Substitutions in a nanobody against a bacterial acyltransferase

Target, a bacterial acyltransferase: HDLDPANRQSMSYAPIHIGKNVWIGANATVLAGVNIGDGAVVTAGAVVTKDVEPNTIVGGVPAKVIKKIEIKDR

Starting nanobody, numbered sequentially rather than by an antibody scheme: QVQLVESGGGLVQAGGSLRLSCAASGSSFSSANLGWYRQAPGKQRELVATISYGGITDYADSVKGRFTISRDNAKNTVYLQMNSLKPEDTAVYYCRHELLEDLILYRYWGQGTQVTVSS

The two are predicted to dock like this:
């Protein structure tokens, strides 16, 4: 496990990728290595442990799919 | 209900700069995701830049490094600073305001402001 502070040069980092037009609610947490697809919605307080498909709303701890996004133009 | 008013467009020489502003009326600006889109004659409206309510920005590849989106929640205003302008940037620029309520994403658009970049 390469998380020893004394050997930071050997640490690896799993980036988070957030797509375009994503909505992330207050106090949501996204774990390392997760990809969030374009147009996804992460509701407030969610803990995202797995990739989120595009145009999908997720919520809860751990986050789960709630539904596909519904858009209303005004 | 949200109303959006863009300003700051105009005619500018290539290599020049403009700053667009979009003032929003209505509640919930600090909770909104904001963006700038543009539409050139005969083309589809395309994304230019977005800024989330938490300050996360994203840019189209064609403007990356030249344009900067920012927001001022105290003034209910989103800005687009456009530097190193090219004739290809000529378009009507539209402000977009998105709000999530009851798991429905509401979108509001401004009327647009013309940007013309001459060679």
């Amino acid at each position: 496990h390469d998380l020893d502070p004394a050997n930071r040069q050997s640490m690896s980092y799993a980036p988070i990728h957030i797509g375009k037009n994503v909505w992330i609610g207050a106090n949501a947490t996204v774990l390392a290595g997760v990809n969030i697809g374009d147009g996804a919605v992460v509701t407030a307080g969610a803990v995202v442990t797995k990739d989120v498909e595009p145009n999908t709303i997720v919520g809860g701890v751990p986050a789960k799919v709630i539904k596909k996004i519904e858009i209303k133009d005004r | 209900q949200v109303q959006l008013v863009e300003s700051g467009g105009g005619l500018v020489q290539a290599g020049g700069s403009l700053r667009l502003s979009c003032a929003a009326s209505g509640s919930s600006f600090s909770s909104a995701n904001l963006g700038w889109y543009r539409q050139a004659p005969g083309k589809q409206r395309e994304l230019v830049a977005t800024i989330s309510y938490g300050g996360i920005t994203d840019y189209a590849d064609s403007v990356k490094g030249r344009f900067t989106i920012s927001r001022d929640n105290a003034k209910n205003t989103v800005y687009l600073q456009m530097n190193s302008l090219k004739p290809e940037d000529t378009a009507v620029y539209y402000c977009r305001h998105e709000l999530l309520e009851d798991l429905i994403l509401y979108r509001y658009w401004g009327q647009g402001t013309q940007v013309t970049v001459s060679s």

All structures and binding effects here are computed predictions, with no experimental test behind them.

1. The first design makes the substitution Y59T in the binder's CDR2. The starting sequence cannot be placed reliably on the target, so Y59 has no known contacts. The variant's predicted engagement with the target remains about steady. Exchanging the aromatic ring for a small polar side chain leaves the placement unresolved, and the starting nanobody remains the parent sequence.

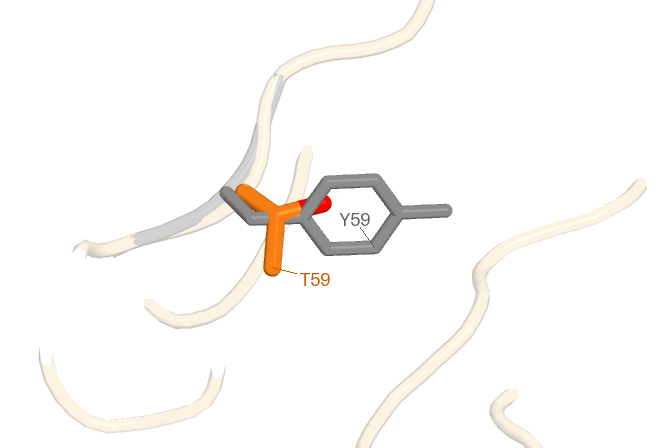
Y59T, with the old binder laid onto the new pose, the old side chain gray and the new one orange; target residues, blue in close-ups, are too distant to appear. Throughout, dashed lines are the polar contacts of just the one model drawn; the text counts only contacts that most of the models share.

2. N33Q lengthens an amide side chain in the binder's CDR1, where the contacts of N33 are undefined. The binder with N33Q is a weaker predicted hit than the parent sequence. It has no dependable pose either, so contacts cannot explain the loss. N33 stays.

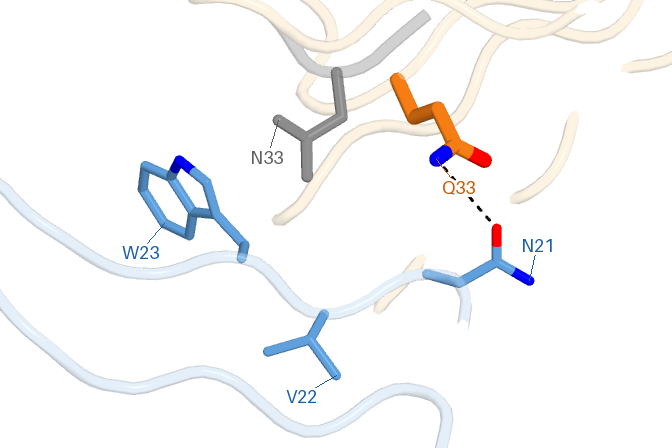
Binder substitution N33Q beside target N21, V22 and W23.

3. Y53N replaces a CDR2 tyrosine, also without assignable contacts, with a small amide. The variant's modeled interaction keeps roughly the strength of the parent sequence. No reliable placement emerges, and the substitution is not kept.

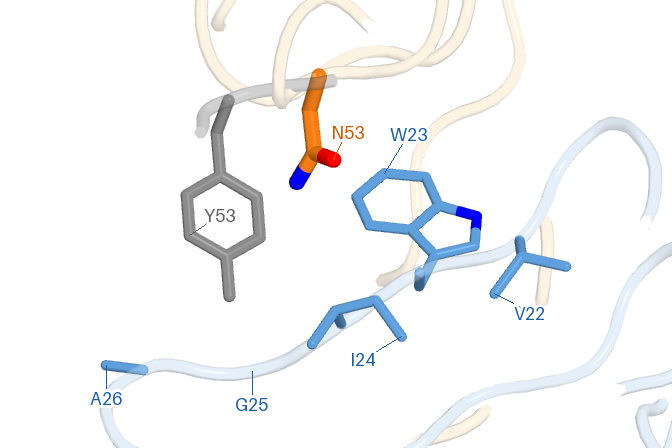
Binder substitution Y53N with the target stretch from V22 to A26.

4. This design combines Y53M and D58N in CDR2 with L105I in CDR3. None of the old residues has an established partner. Together the substitutions raise predicted affinity, and the design becomes the parent sequence. A pose is now defined: binder I105 rests against target W23, I69 and I71, while its backbone hydrogen-bonds to the backbones of target E70 and K72. Binder N58 grazes target K20, and M53 makes no consistent contact. Beta-branched isoleucine favors an extended backbone and may suit pairing with this target strand, but its contribution cannot be separated from the other two.

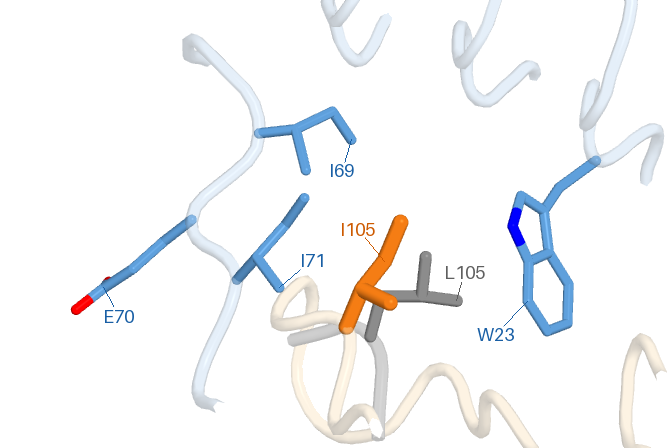
Binder substitution L105I among target W23, I69, E70 and I71.

5. L100Y alters a CDR3 leucine that lies against target W23 and V41. The variant's engagement with the target is predicted to fade sharply. It can no longer be placed with confidence, perhaps because a large ring with a polar hydroxyl fits this hydrophobic patch poorly. L100 stays.

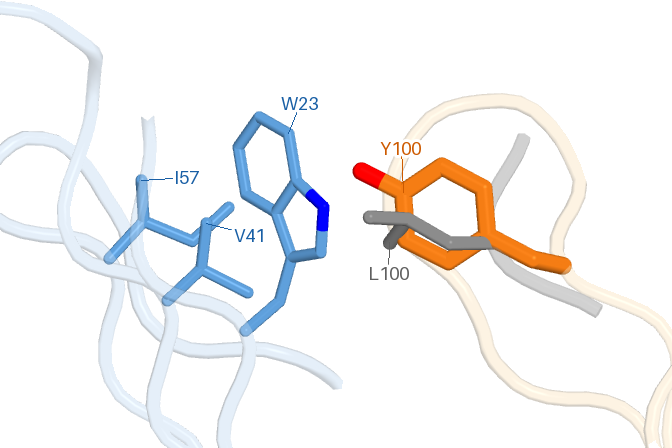
Binder substitution L100Y near target W23, V41 and I57.

6. R107E reverses a charge in CDR3. Binder R107 contacts target I71 and D73 and makes backbone-to-backbone hydrogen bonds with target K72 and R74. The binder with R107E is a far weaker predicted hit than the parent sequence, and its pose is uncertain. Glutamate could in principle make the same backbone bonds, so the side chain is the likely cause, possibly through lost packing and repulsion from target D73. R107 stays.

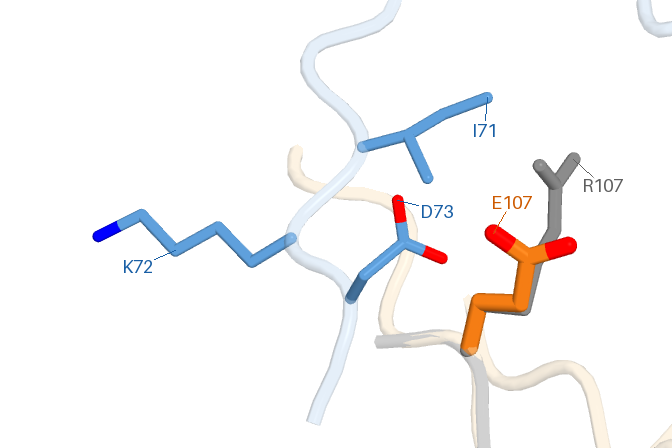
Binder substitution R107E, laid onto the earlier design's pose, with target I71, K72 and D73.

7. N33S, T50Q and L103P change all three CDRs. Binder N33 leans on target W23, T50 brushes target N21, and L103 sits against target I57 and K67. The modeled interaction loses much of its strength against the parent sequence, and no trustworthy pose remains. Proline might distort CDR3 just ahead of its strand pairing, although either of the other substitutions could share the blame. None is kept.

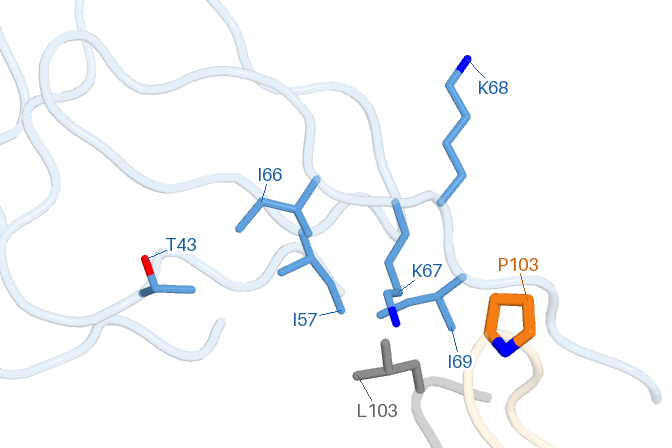
Binder substitution L103P with target T43, I57 and I66 through I69.

8. M53F puts an aromatic ring at a CDR2 position where methionine has no consistent target contact. The substitution leaves predicted affinity about unchanged. Binder F53 does reach target W23, but the added contact brings no evident benefit. The parent sequence keeps M53.

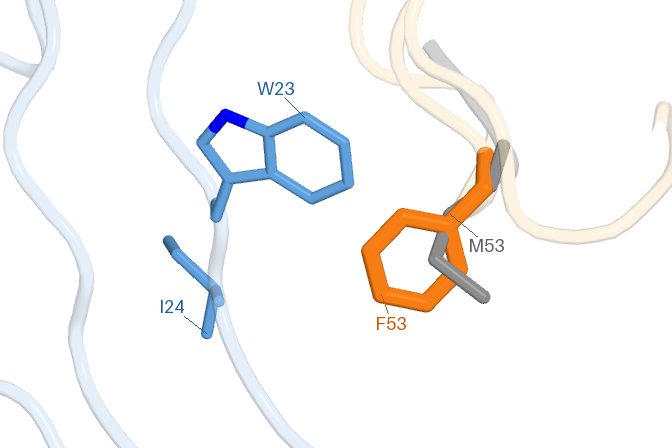
Binder substitution M53F beside target W23 and I24.

9. L100V shortens the binder leucine that meets target W23 and V41. The variant's predicted engagement fades steeply, and its placement becomes unreliable. Valine is still hydrophobic but has less reach and branches closer to the backbone. Taken with L100Y, this suggests that the patch depends on leucine's particular size and shape. L100 stays.

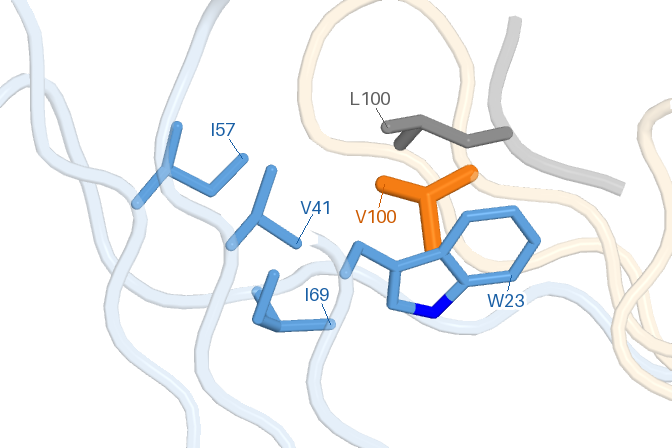
Binder substitution L100V, laid onto the earlier design's pose, with target W23, V41, I57 and I69.

10. R96N, L100V and Y106E all fall in CDR3. Binder R96 hydrogen-bonds to target N21, L100 contacts target W23 and V41, and Y106 lies along target K72 and R74. This binder is computed to be a much weaker hit than the parent sequence and has no credible pose. L100V alone already produces a large loss, so little can be inferred about the other two substitutions. All are dropped.

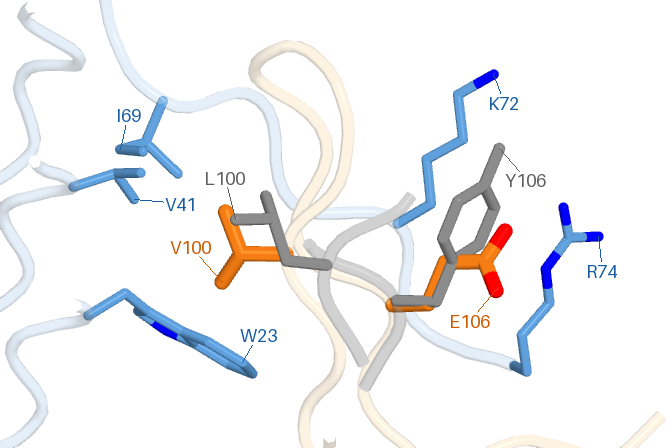
Binder substitutions Y106E and L100V, laid onto the earlier design's pose, with target W23, V41, I69, K72 and R74.

11. This design carries N33G, I104E and R107S. Binder N33 touches target W23, I104 touches target E70 and K72, and R107 meets target I71 and D73 alongside its backbone pairing. The predicted interaction loses a great deal of strength against the parent sequence, leaving no pose to interpret. Two side chains shrink and an acid appears near target E70; any of these changes could contribute. The parent sequence is unchanged.

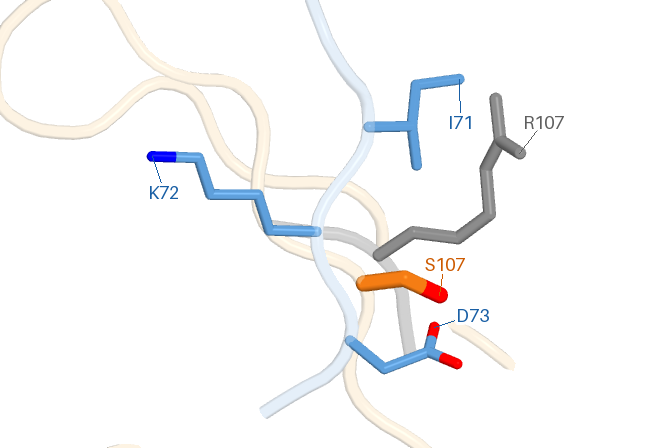
Binder substitution R107S near target I71, K72 and D73.

12. R96Q, R107F and Y108T come together in CDR3. Binder R96 bonds to target N21, R107 runs along target I71 through R74, and Y108 rests on target R74. The combination greatly lowers predicted affinity, and the new contacts cannot be assigned. Removing R107 again accompanies a large loss, consistent with a role for its side chain, though this design does not isolate it. Nothing is carried forward.

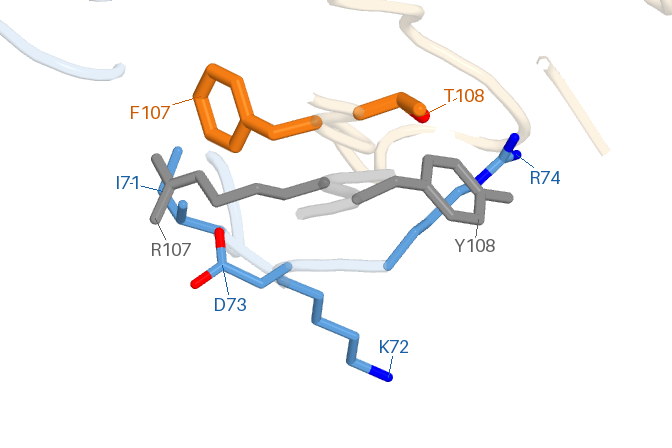
Binder substitutions R107F and Y108T with target I71, K72, D73 and R74.

13. S52T adds a methyl group to a CDR2 serine that has no persistent target contact. The variant's engagement with the target is predicted to intensify. Binder T52 now nestles against target N21, binder N33 and E98 both gain hydrogen bonds to that residue, and N33 also bonds to the backbone of target V22. The methyl group may fill a small gap and steady the surrounding polar network. This design becomes the parent sequence.

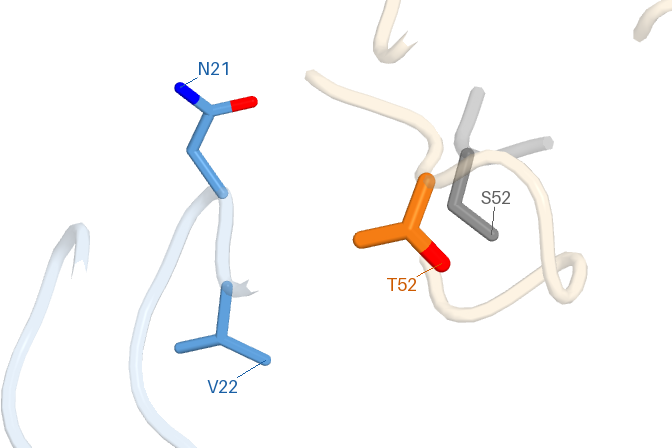
Binder substitution S52T beside target N21 and V22.

14. This design makes T52I, Y106V and Y108F. Binder T52 contacts target N21, Y106 contacts target K72 and R74, and Y108 also meets R74. The resulting binder is a weaker predicted hit than the parent sequence. Its I52 reaches target N21 and V22, and V106 and F108 both retain target R74, but V106 misses K72. Binder N33 also loses its hydrogen bond to target N21, while binder E98 and I105 lose contact with target W23. The bulkier isoleucine or the shorter valine may shift the interface. None of the three is kept.

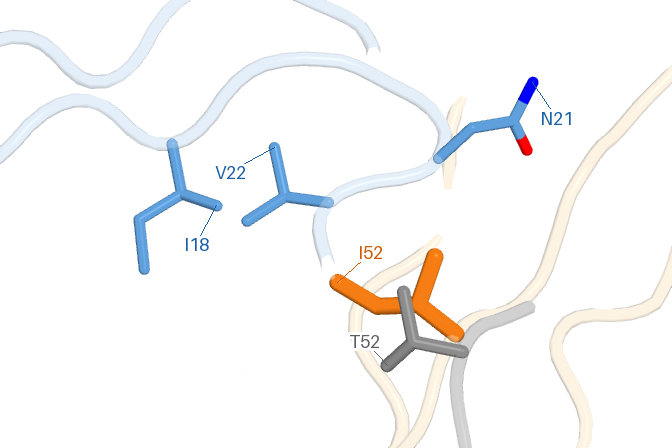
Binder substitution T52I with target I18, N21 and V22.

15. G54N gives a side chain to a CDR2 glycine with no regular partner on the target. The modeled interaction gains strength over the parent sequence. Binder N54 lies against target I24 and hydrogen-bonds to its backbone. A short amide suits an accessible peptide group and probably adds an anchor on this target loop. G54N joins the parent sequence.

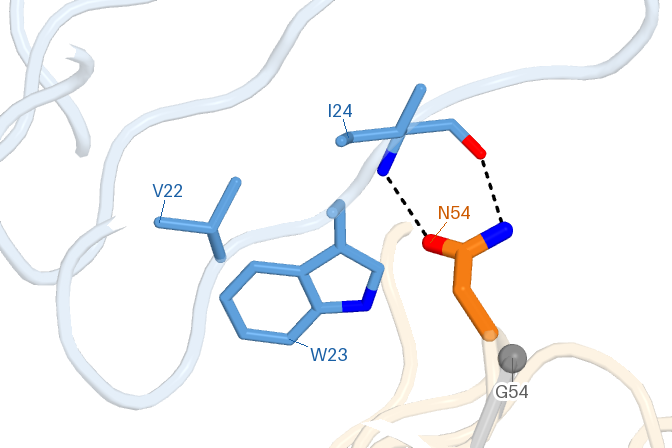
Binder substitution G54N beside target V22, W23 and I24.

16. E98L, L103W and R107V alter CDR3. Binder E98 bonds to target N21 and touches W23, L103 meets target I57 and K67, and R107 contacts target I71 and D73. These substitutions lower predicted affinity by a wide margin. Binder L98 touches target N21 and W23 without the hydrogen bond, and binder W103 keeps leucine's partners. Binder V107 preserves the backbone pairing and contact with target D73 but loses I71. Binder N33 now presses against target N21 and shifts its bond to that residue's backbone. The missing polar bond and lost packing may matter, although so much survives that contacts only partly explain the drop. The parent sequence stands.

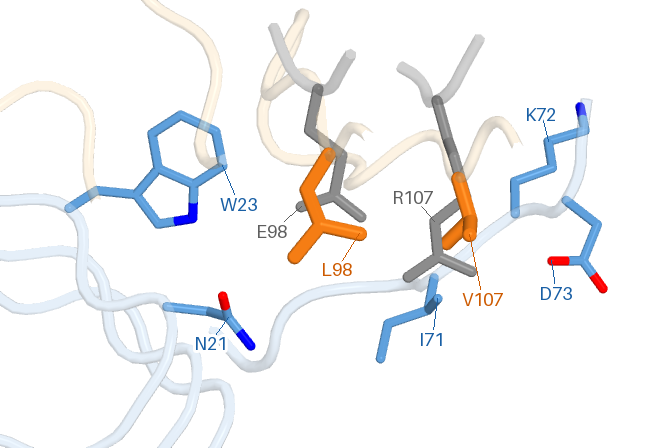
Binder substitutions R107V and E98L with target N21, W23, I71, K72 and D73.

17. G55N in CDR2 accompanies E98D and L99S in CDR3. Binder G55 and L99 have no stable contacts, while E98 bonds to target N21 and touches W23. The variant's predicted engagement intensifies, and all three substitutions are kept. Binder D98 retains only target W23, S99 skims the same ring, and N55 finds no consistent partner. Target N21 loses its bonds to binder positions 96 and 98, now bonds to binder N33 through its backbone, and gains packing from binder T50. Binder R107 loses contact with target D73. These changes do not readily explain the gain, and no single substitution can be credited.

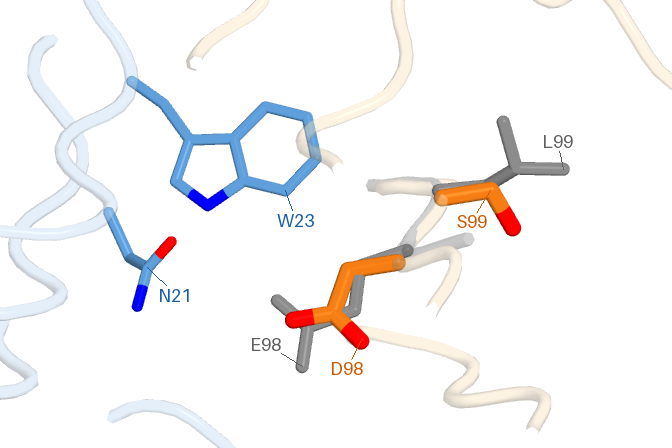
Binder substitutions E98D and L99S near target N21 and W23.

Design 17 is the best overall, carrying S52T, Y53M, G54N, G55N, D58N, E98D, L99S and L105I. Its predicted binding is far better than that of the starting nanobody, with moderate confidence in the modeled interface.

Final sequence: QVQLVESGGGLVQAGGSLRLSCAASGSSFSSANLGWYRQAPGKQRELVATITMNNITNYADSVKGRFTISRDNAKNTVYLQMNSLKPEDTAVYYCRHDSLEDLIIYRYWGQGTQVTVSS

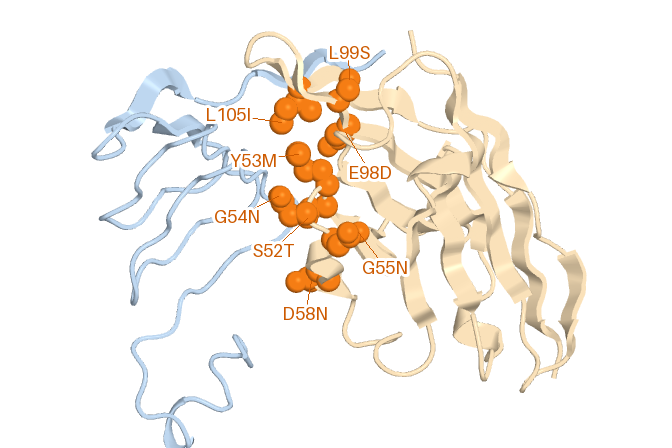
The final complex, with the target pale blue, the binder pale orange and side chains that differ from the start as orange spheres.

The predictions favor a binder whose CDR3 pairs with the backbone of target E70, K72 and R74 through binder I105 and R107. Hydrophobic side chains pack alongside: binder I105 on target W23, I69 and I71, L100 on target W23 and V41, and L103 on target I57 and K67. Binder I104, Y106 and Y108 cover target K72 and R74. Single substitutions support leucine over tyrosine or valine at 100, and arginine over glutamate at 107.

Along the target loop from N21 to I24, the predictions favor compact polar residues: binder N33, T52 and N54, the last two each beneficial as a single substitution. Binder position 53 accepts methionine or phenylalanine about equally. The changes to avoid are resizing L100, lengthening N33 to glutamine and replacing R107, whose removal always accompanies a large predicted loss. Proline or tryptophan at 103, glutamate at 104 or 106, and isoleucine at 52 also look unfavorable, though they appear only in combinations.